# Tuning a nanobody against urease subunit gamma

The starting design is a 125-residue nanobody that sets all three of its CDR loops against a largely helical face of urease subunit gamma from Haemophilus influenzae. Every structure and effect described here is computed rather than measured.

Target sequence: MHLTSREQEKLMLFLAGELAAKRKARGVKLNYPETIAYIASHLQEAARDGMSVAEVMQYGSTLLTVDDVMEGVAEMVHEVQIEATFPDGTKLVTVHNPIR

Starting design: QVQLQESGGGLVQPGGSLRLSCAASGFTFKHYNMSWVRQAPGEGREWVSYINFDGDTTYYADSVKGRFTIARDNVKNTLYLLMDSLKSDDTAVYYCARFLGPSPEYFKLEDVDVWGQGTQVTVSS

Modelled complex:
């Protein structure tokens, strides 16, 4: 089976997000790459589940608190962006300052 | 339309137990953080418990900690509150609430965008 580079990137994002979710569930504070992967993968699944752009953006701000991430990570994560397909087309969805 | 429907309230003796249910419809339940909020007669609304969207994080008000358990079933789109060791002070209308915050620290009623109709819990000797 041959995957395109884009397909490989999407699969790696999903796996990275799942690893981050398992670490969070056992009490590990997420580092920067884990935090990005966690948020981005959840946004992608929310879009796939039929949430609107506005709902996905709001959802992205409800995922993590400052206590869920390593010190300094919340300030380093200025935005998380995904590309997702909605009924009216493929769009970029950006969540600004998602960690409160 | 977006709806939250509570059930399971009733009259119970002190020390008794109840399970509240909240059926959610009209939205993607598994992507929303949820809370239980109660209102005793003549009082303001008091936050009771919180559970995050995937169920791995829960918080409780000090007044119910150790006695109440919040849970969710994202397949059945249902929120639960298991209440044990009930006291007369627990008498209230209990509301299911869709909560827009990532945690209940400094809970604000403004962070609830959908309320249920409420279910009455009465604890009397």
């Amino acid at each position: 089976m041959h995957l395109t580079s884009r397909e490989q990137e999407k699969l790696m994002l999903f796996l990275a997000g799942e690893l981050a979710a398992k670490r969070k569930a056992r009490g590990v504070k997420l580092n920067y790459p884990e935090t990005i992967a966690y948020i981005a993968s959840h946004l992608q699944e929310a879009a796939r589940d039929g949430m609107s752009v506005a709902e996905v953006m709001q959802y992205g701000s409800t995922l993590l608190t400052v206590d869920d991430v390593m010190e300094g990570v919340a300030e380093m994560v200025h935005e998380v962006q995904i590309e997702a397909t909605f009924p009216d087309g493929t769009k970029l969805v950006t969540v600004h300052n998602p960690i409160r | 339309q977006v709806q939250l429907q509570e059930s399971g309230g009733g009259l119970v003796q002190p020390g008794g137990s109840l399970r509240l249910s909240c059926a959610a419809s009209g939205f993607t339940f598994k992507h929303y953080n949820m809370s239980w909020v109660r209102q005793a007669p003549g009082e303001g609304r008091e936050w009771v418990s919180y559970i995050n969207f995937d169920g791995d994080t829960t918080y409780y008000a000090d007044s119910v900690k150790g006695r109440f358990t919040i849970a969710r079933d994202n397949v059945k789109n249902t929120l639960y509150l298991l209440m044990d060791s009930l006291k007369s002070d627990d008498t209230a209308v209990y509301y299911c609430a869709r909560f827009l915050g990532p945690s209940p620290e400094y809970f604000k009623l403004e962070d609830v965008d959908v309320w249920g109709q409420g279910t009455q819990v009465t604890v009397s000797s």

Numbering runs sequentially along each chain, not by an antibody scheme. In CDR1, H31 lies against the target's A46, M51 and Y59 and hydrogen bonds to its D49 and Y59. The binder's T28 and Y32 also touch that methionine, while K30 forms a salt bridge with target D49 and N33 bonds to the backbone of target T62.

In CDR2, F53 rests on the target's H42, Y59 and L63, and D56 pairs with target K24. In CDR3, L100 meets target Q58, P102 sits on target T62 and T65, and E105 lies near the similarly charged target D67. Each mutant is made from, and compared with, the best design so far, called the parent sequence.

Under F53A with V112I, interaction with the target is predicted to be disfavored. Alanine cannot reach the target's H42, Y59 and L63 as the phenyl ring does, while binder position 112 has no stable contact in either form. The missing ring is the likelier cause, though the pair does not isolate it.

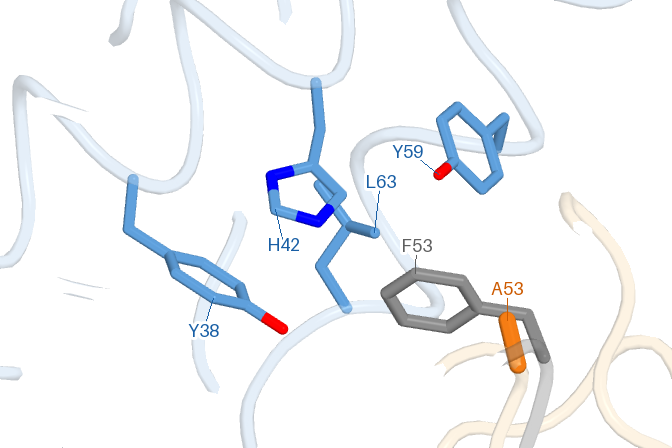
F53A beside target Y38, H42, Y59 and L63, with the old side chain gray, the new one orange and target residues blue. Dashes in these pictures mark polar contacts in a single prediction; the text follows the consensus of the predictions, so the two can differ.

Per the model, binding after P102Y moves sharply downward. Proline fits against the target's T62 and T65, but with tyrosine the nanobody has no reliable placement. The substitution may disturb the loop's shape, although there are no trustworthy new contacts to confirm this.

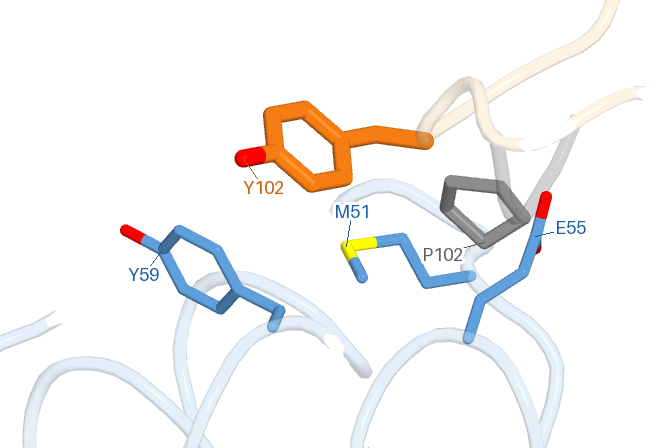
P102Y with target M51, E55 and Y59, the old binder overlaid on the new pose.

It seems that Y32D and F53T, placed in the parent sequence, are highly unfavorable to predicted binding. Small polar groups replace one aromatic ring on target M51 and another on target H42, Y59 and L63. The pose becomes uncertain, and either loss could be responsible.

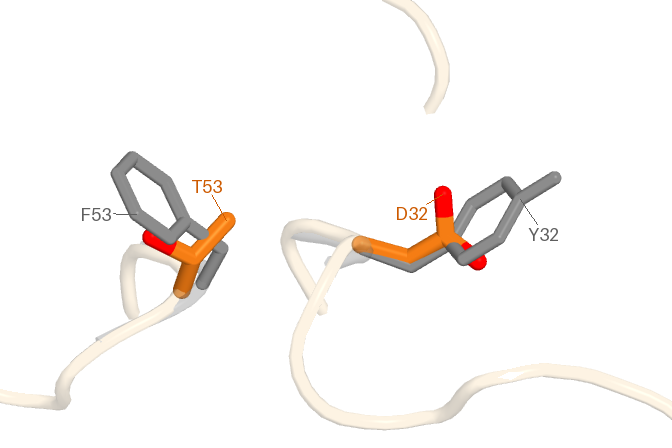
Y32D and F53T, the old binder overlaid on the new pose.

With T28V, P102H and S103L in place, the target is predicted to be engaged about as well as by the parent sequence. V28 keeps the contact with target M51. H102 still covers the target's T62 and T65, reaches its R100, and hydrogen bonds to its backbone at S61, T62 and L64. L103 gives up serine's faint touch on target T65, and binder K108 now lies near the positive target R100. Gains and costs may cancel, and none of these substitutions is kept.

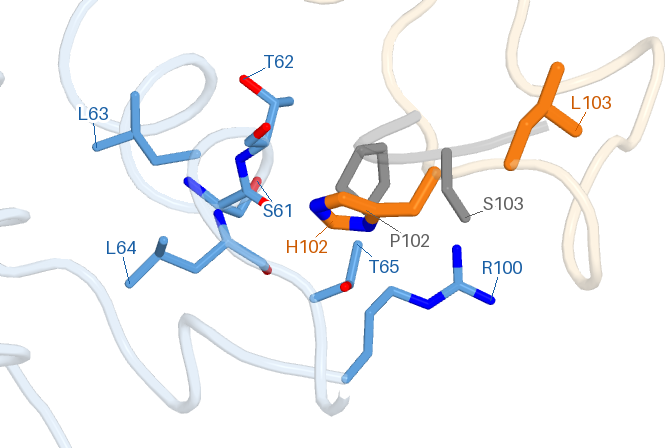
P102H and S103L beside target S61 through T65 and R100.

When F53V is applied, binding should persist roughly unchanged. Valine only grazes the target's H42, Y59 and L63, and binder T28 and Y32 leave target M51. However, binder H31 gains packing on target E45 and D49, and binder D54 bonds to target Y38, which may compensate. The parent sequence keeps F53.

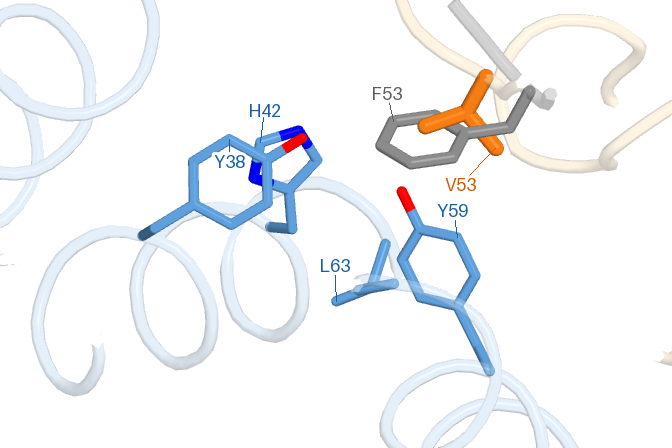
F53V beside target Y38, H42, Y59 and L63.

Under the G101A mutant, interaction with the target is predicted to be favored. Glycine makes no lasting contact, whereas alanine brushes target T62. Binder P102 also gains packing on target L64, and binder H31 on target D49. Since the methyl group touches so little, it may work by restricting a flexible backbone and seating the neighboring proline. G101A joins the parent sequence.

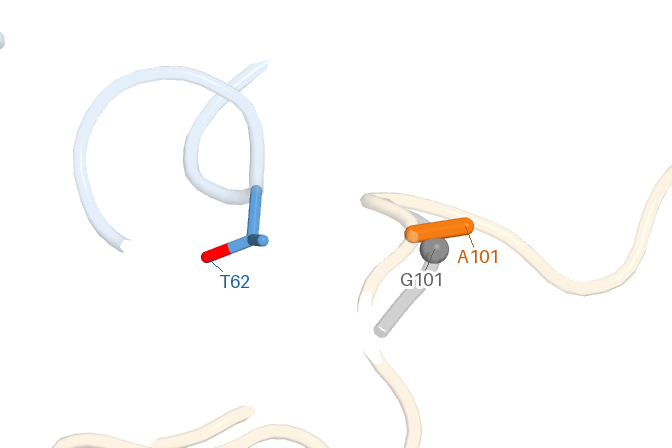
G101A beside target T62.

Per the model, binding after H31M and F53M falls far below that of the parent sequence. Methionine cannot reproduce histidine's hydrogen bonds to target D49 and Y59, and at position 53 it puts a flexible chain where a flat ring meets target H42 and L63. No dependable pose emerges, and the two effects cannot be separated.

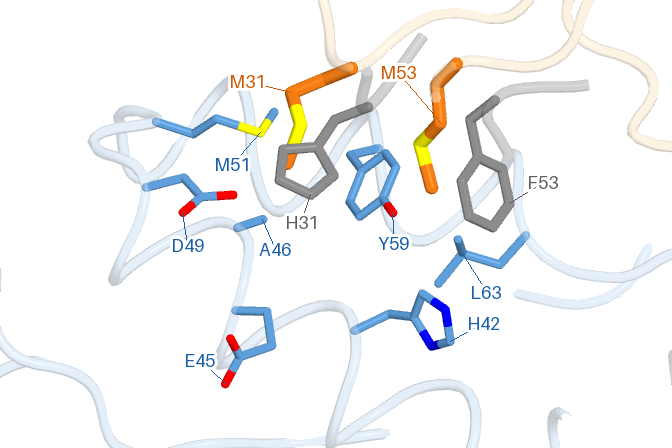
H31M and F53M with target H42, D49, M51, Y59 and L63.

It seems that H31Y with F53A is strongly unfavorable to modelled binding. Y31 bonds to the target's D49 and E45 backbone but lacks histidine's bond to target Y59. A53 loses contact, binder T28 and Y32 come off target M51, and binder P102 leaves target L64. New hydrogen bonds from CDR2 to the target's K24, Y38 and H42 apparently fail to cover these losses.

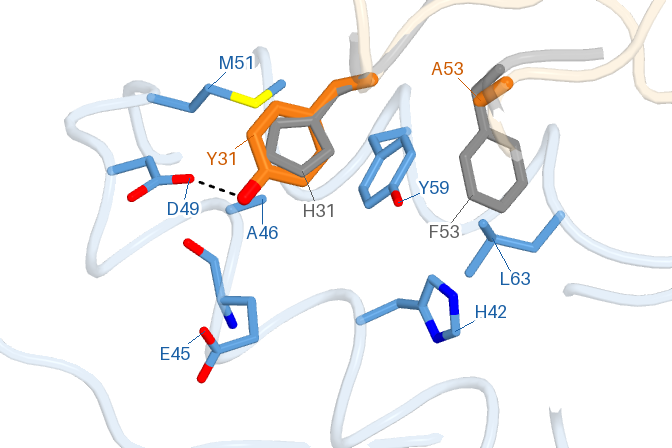
H31Y and F53A with target H42, E45, D49, Y59 and L63.

With F53H in place, the target is expected to be engaged less well than by the parent sequence. Phenylalanine presses on target H42 and L63, while histidine only skims them, along with target Y38 and Y59. A smaller, more polar ring probably covers this partly hydrophobic patch less effectively.

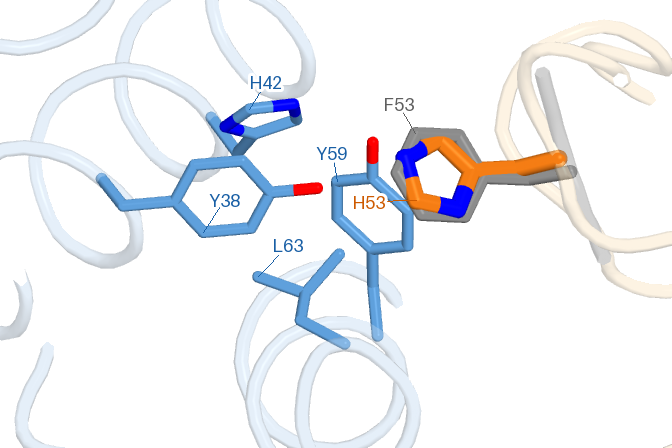
F53H beside target Y38, H42, Y59 and L63.

When F53H and E105K are applied together, binding should stay about level. Here H53 hydrogen bonds to target Y38 and H42 and lies against target Y59 and L63. K105 has no stable contact, but the negative charge near target D67 is gone. Compared with F53H alone, E105K seems to recover the loss, plausibly by easing repulsion. The parent sequence is unchanged.

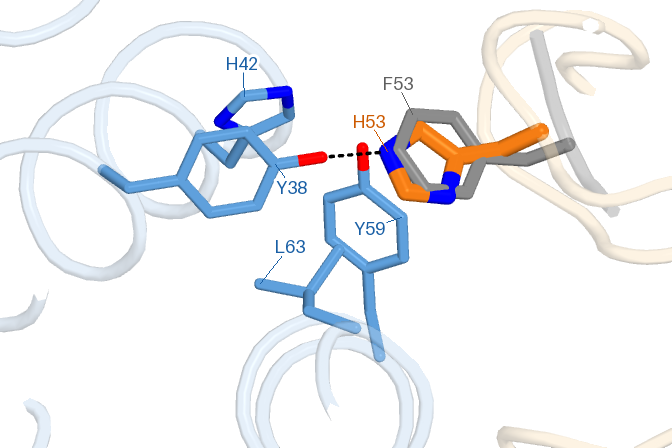
F53H in the double mutant, with target Y38, H42, Y59 and L63.

Under H31Y alone, interaction with the target is predicted to be disfavored. Tyrosine keeps histidine's packing partners and its bond to target D49, but trades the bond to target Y59 for one to the target's E45 backbone. Binder T28 and Y32 again lose target M51, and P102 loses target L64, suggesting that the larger ring displaces the loops. The steeper drop when F53A accompanies it points to a separate cost for that alanine.

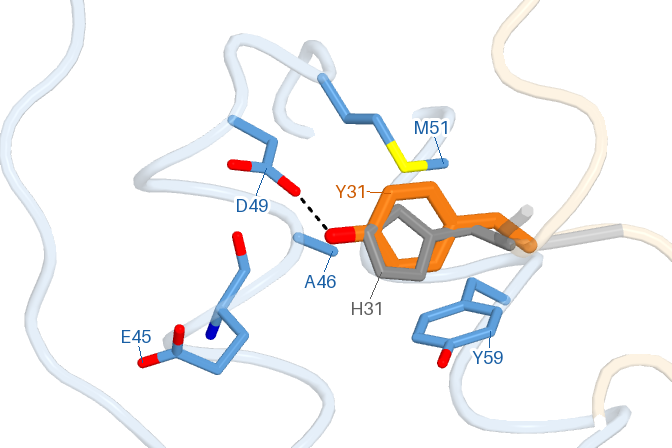
H31Y among target E45, A46, D49, M51 and Y59.

Per the model, binding after Y32F and A101N moves steeply downward. F32 leaves target M51 and only grazes target Q58, while N101 swaps a light touch on target T62 for a hydrogen bond to target R100. Binder T28, H31 and P102 each lose some packing too. Both loops seem to shift, and either substitution could be the cause.

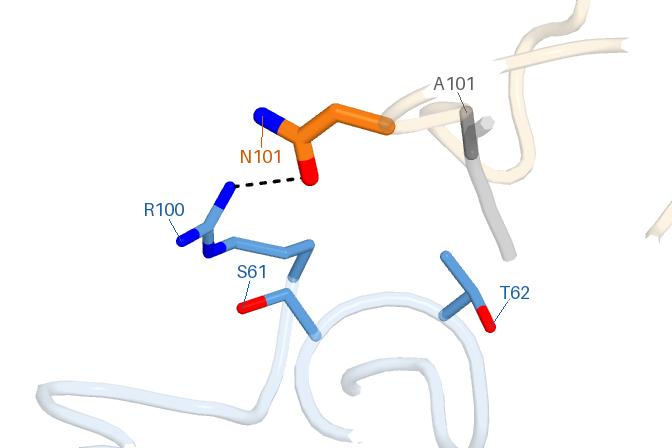
A101N beside target S61, T62 and R100.

It seems that F53H, A101G and Y106E together are unfavorable to predicted binding. H53 bonds to target Y38 and keeps target L63 but no longer packs against target H42. Binder position 106 has no lasting contact either way. With glycine restored, P102 loses target L64. The drop fits the earlier single substitutions at 53 and 101, leaving the effect of Y106E unknown.

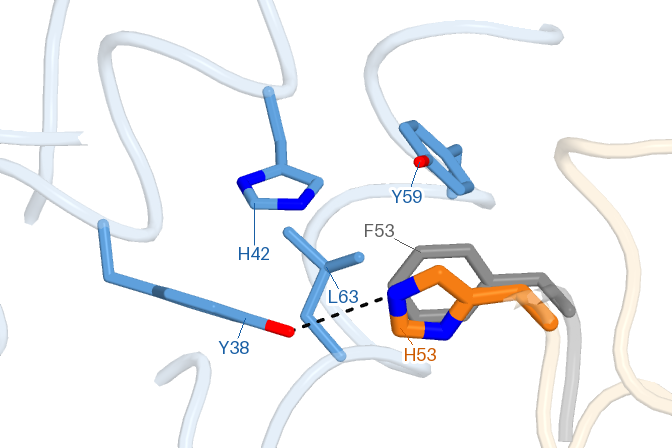
F53H in the triple mutant, with target Y38, H42, Y59 and L63.

With D54I and A101L in place, the target is predicted to be engaged far worse than by the parent sequence. The original residues only brush target Y38 and T62, respectively, and the mutant cannot be placed with confidence. Leucine may be too bulky at 101, but the contacts do not settle it.

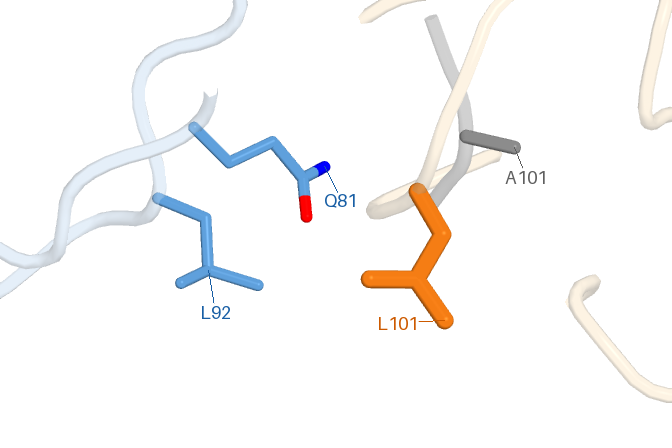
A101L with target Q81 and L92, the old binder overlaid on the new pose.

When L100H is applied, binding is expected to weaken. Histidine keeps leucine's packing on target Q58 and adds a hydrogen bond to it, and binder Y106 reaches target R100. The visible cost is that P102 comes off target L64, so the contacts explain this result only in part.

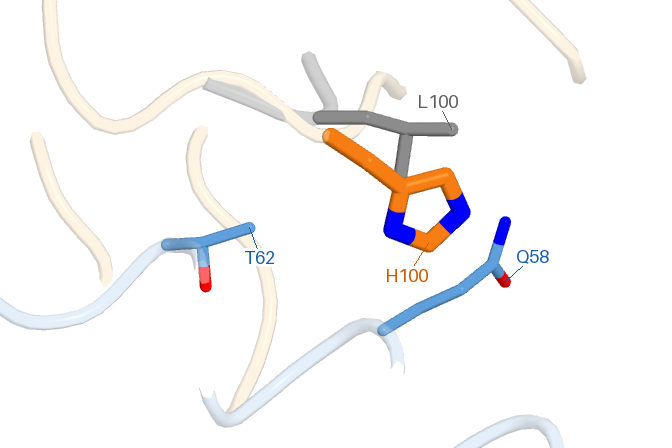
L100H beside target Q58 and T62.

Under the P102Q mutant, interaction with the target is predicted to be strongly disfavored. Glutamine bonds to the target backbone at S61, L64, P98 and R100 but loses proline's contact with target T65. Elsewhere, binder H31, Y32 and L100 lose packing on target D49, M51 and Q58, respectively. Accommodating the longer, flexible side chain may pull the rest of the interface out of place.

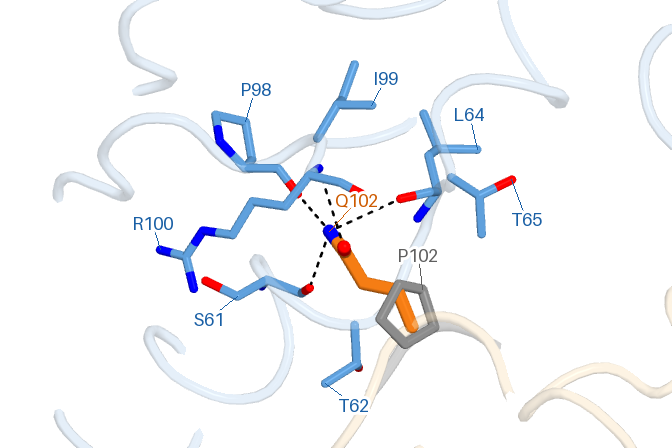
P102Q with target S61, T62, L64, T65, P98 and R100.

Per the model, binding after T28L and E105K moves upward. Leucine retains threonine's contact with target M51 and extends to target D49. Lysine lightly touches target D67, replacing a like charge with an opposite one. The F53H comparison supports a benefit from E105K, while the share due to T28L is not isolated. Both enter the parent sequence.

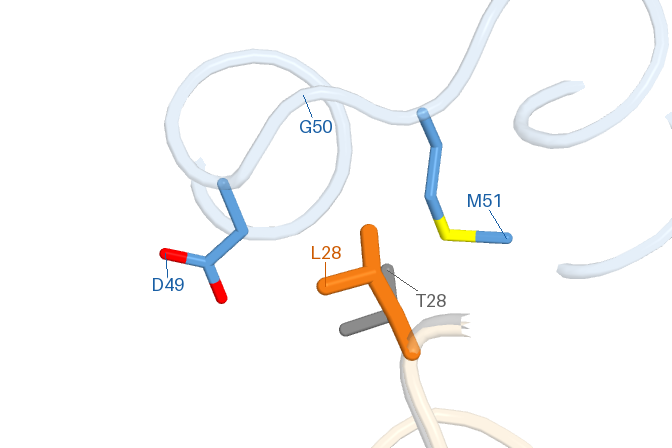
T28L beside target D49, G50 and M51.

It seems that D54S, L109E and V112I, placed in the parent sequence, are favorable to predicted binding. Serine drops aspartate's slight contact with target Y38, binder positions 109 and 112 have no stable contact before or after, and the backbone of binder L100 loses a hydrogen bond to target R100. The contacts do not explain the gain. All three are carried forward.

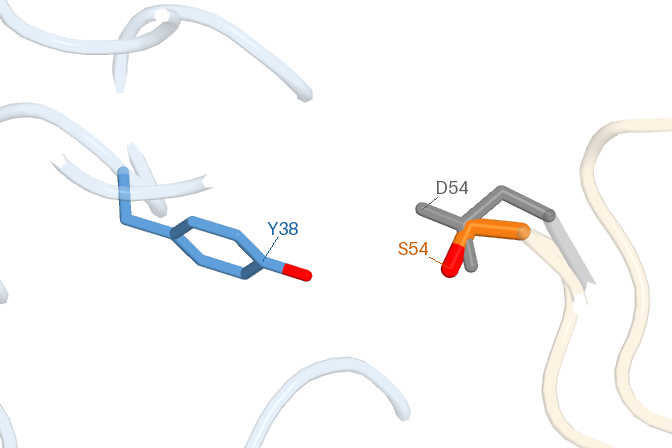
D54S beside target Y38.

With H31V and S103Y in place, the target is expected to be engaged far worse than by the parent sequence. Valine cannot make histidine's bonds to target D49 and Y59, and tyrosine adds bulk where serine just reaches target T65. No reliable pose results. Losing H31 is a plausible cause, though S103Y may contribute.

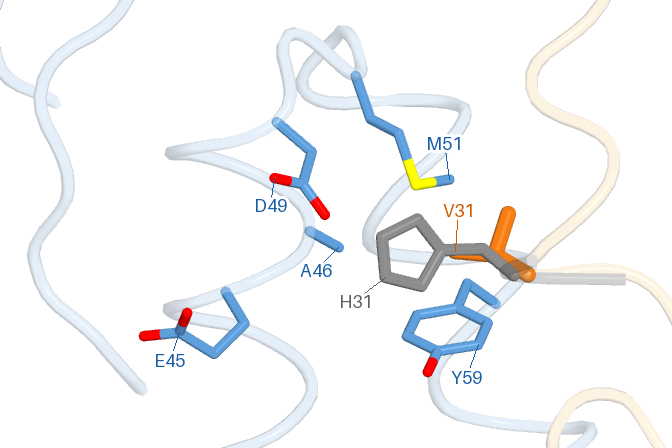
H31V with target E45, A46, D49, M51 and Y59.

The best design overall carries T28L, D54S, G101A, E105K, L109E and V112I. It is predicted to bind far better than the starting design, with a confidently modelled interface.

Final design: QVQLQESGGGLVQPGGSLRLSCAASGFLFKHYNMSWVRQAPGEGREWVSYINFSGDTTYYADSVKGRFTIARDNVKNTLYLLMDSLKSDDTAVYYCARFLAPSPKYFKEEDIDVWGQGTQVTVSS

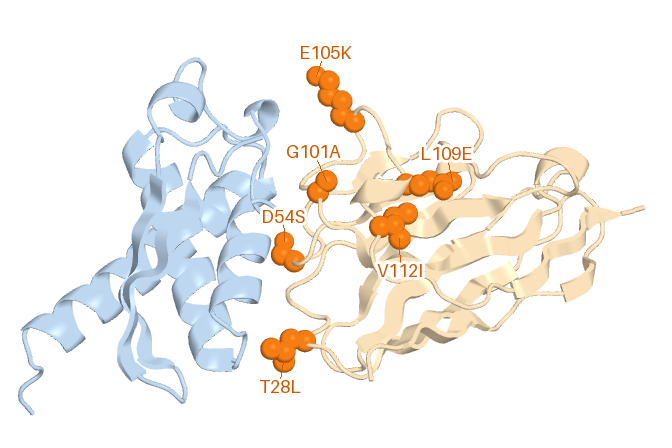
The final complex, with the target pale blue, the binder pale orange and side chains that differ from the start as orange spheres.

For this target, the predictions favor a CDR1 built around H31, which both packs and hydrogen bonds at the target's D49 and Y59 patch. Every mutant replacing it fares worse. Around it, binder L28 and Y32 cover target M51, K30 pairs with target D49, and N33 holds the backbone of target T62. In CDR2, they favor a hydrophobic residue at 53 against target H42, Y59 and L63, with phenylalanine retained and valine tolerated, while D56 keeps its salt bridge to target K24.

In CDR3, the predictions favor leucine at 100, a small alanine at 101 and proline at 102 against the target's T62 to T65 loop, although histidine at 102 is tolerated in one combination. Near target D67, they prefer lysine to glutamate at binder position 105. They argue against alanine at 53, tyrosine or glutamine at 102, and substitutions that gain hydrogen bonds at the expense of existing packing, a trade that at best breaks even here.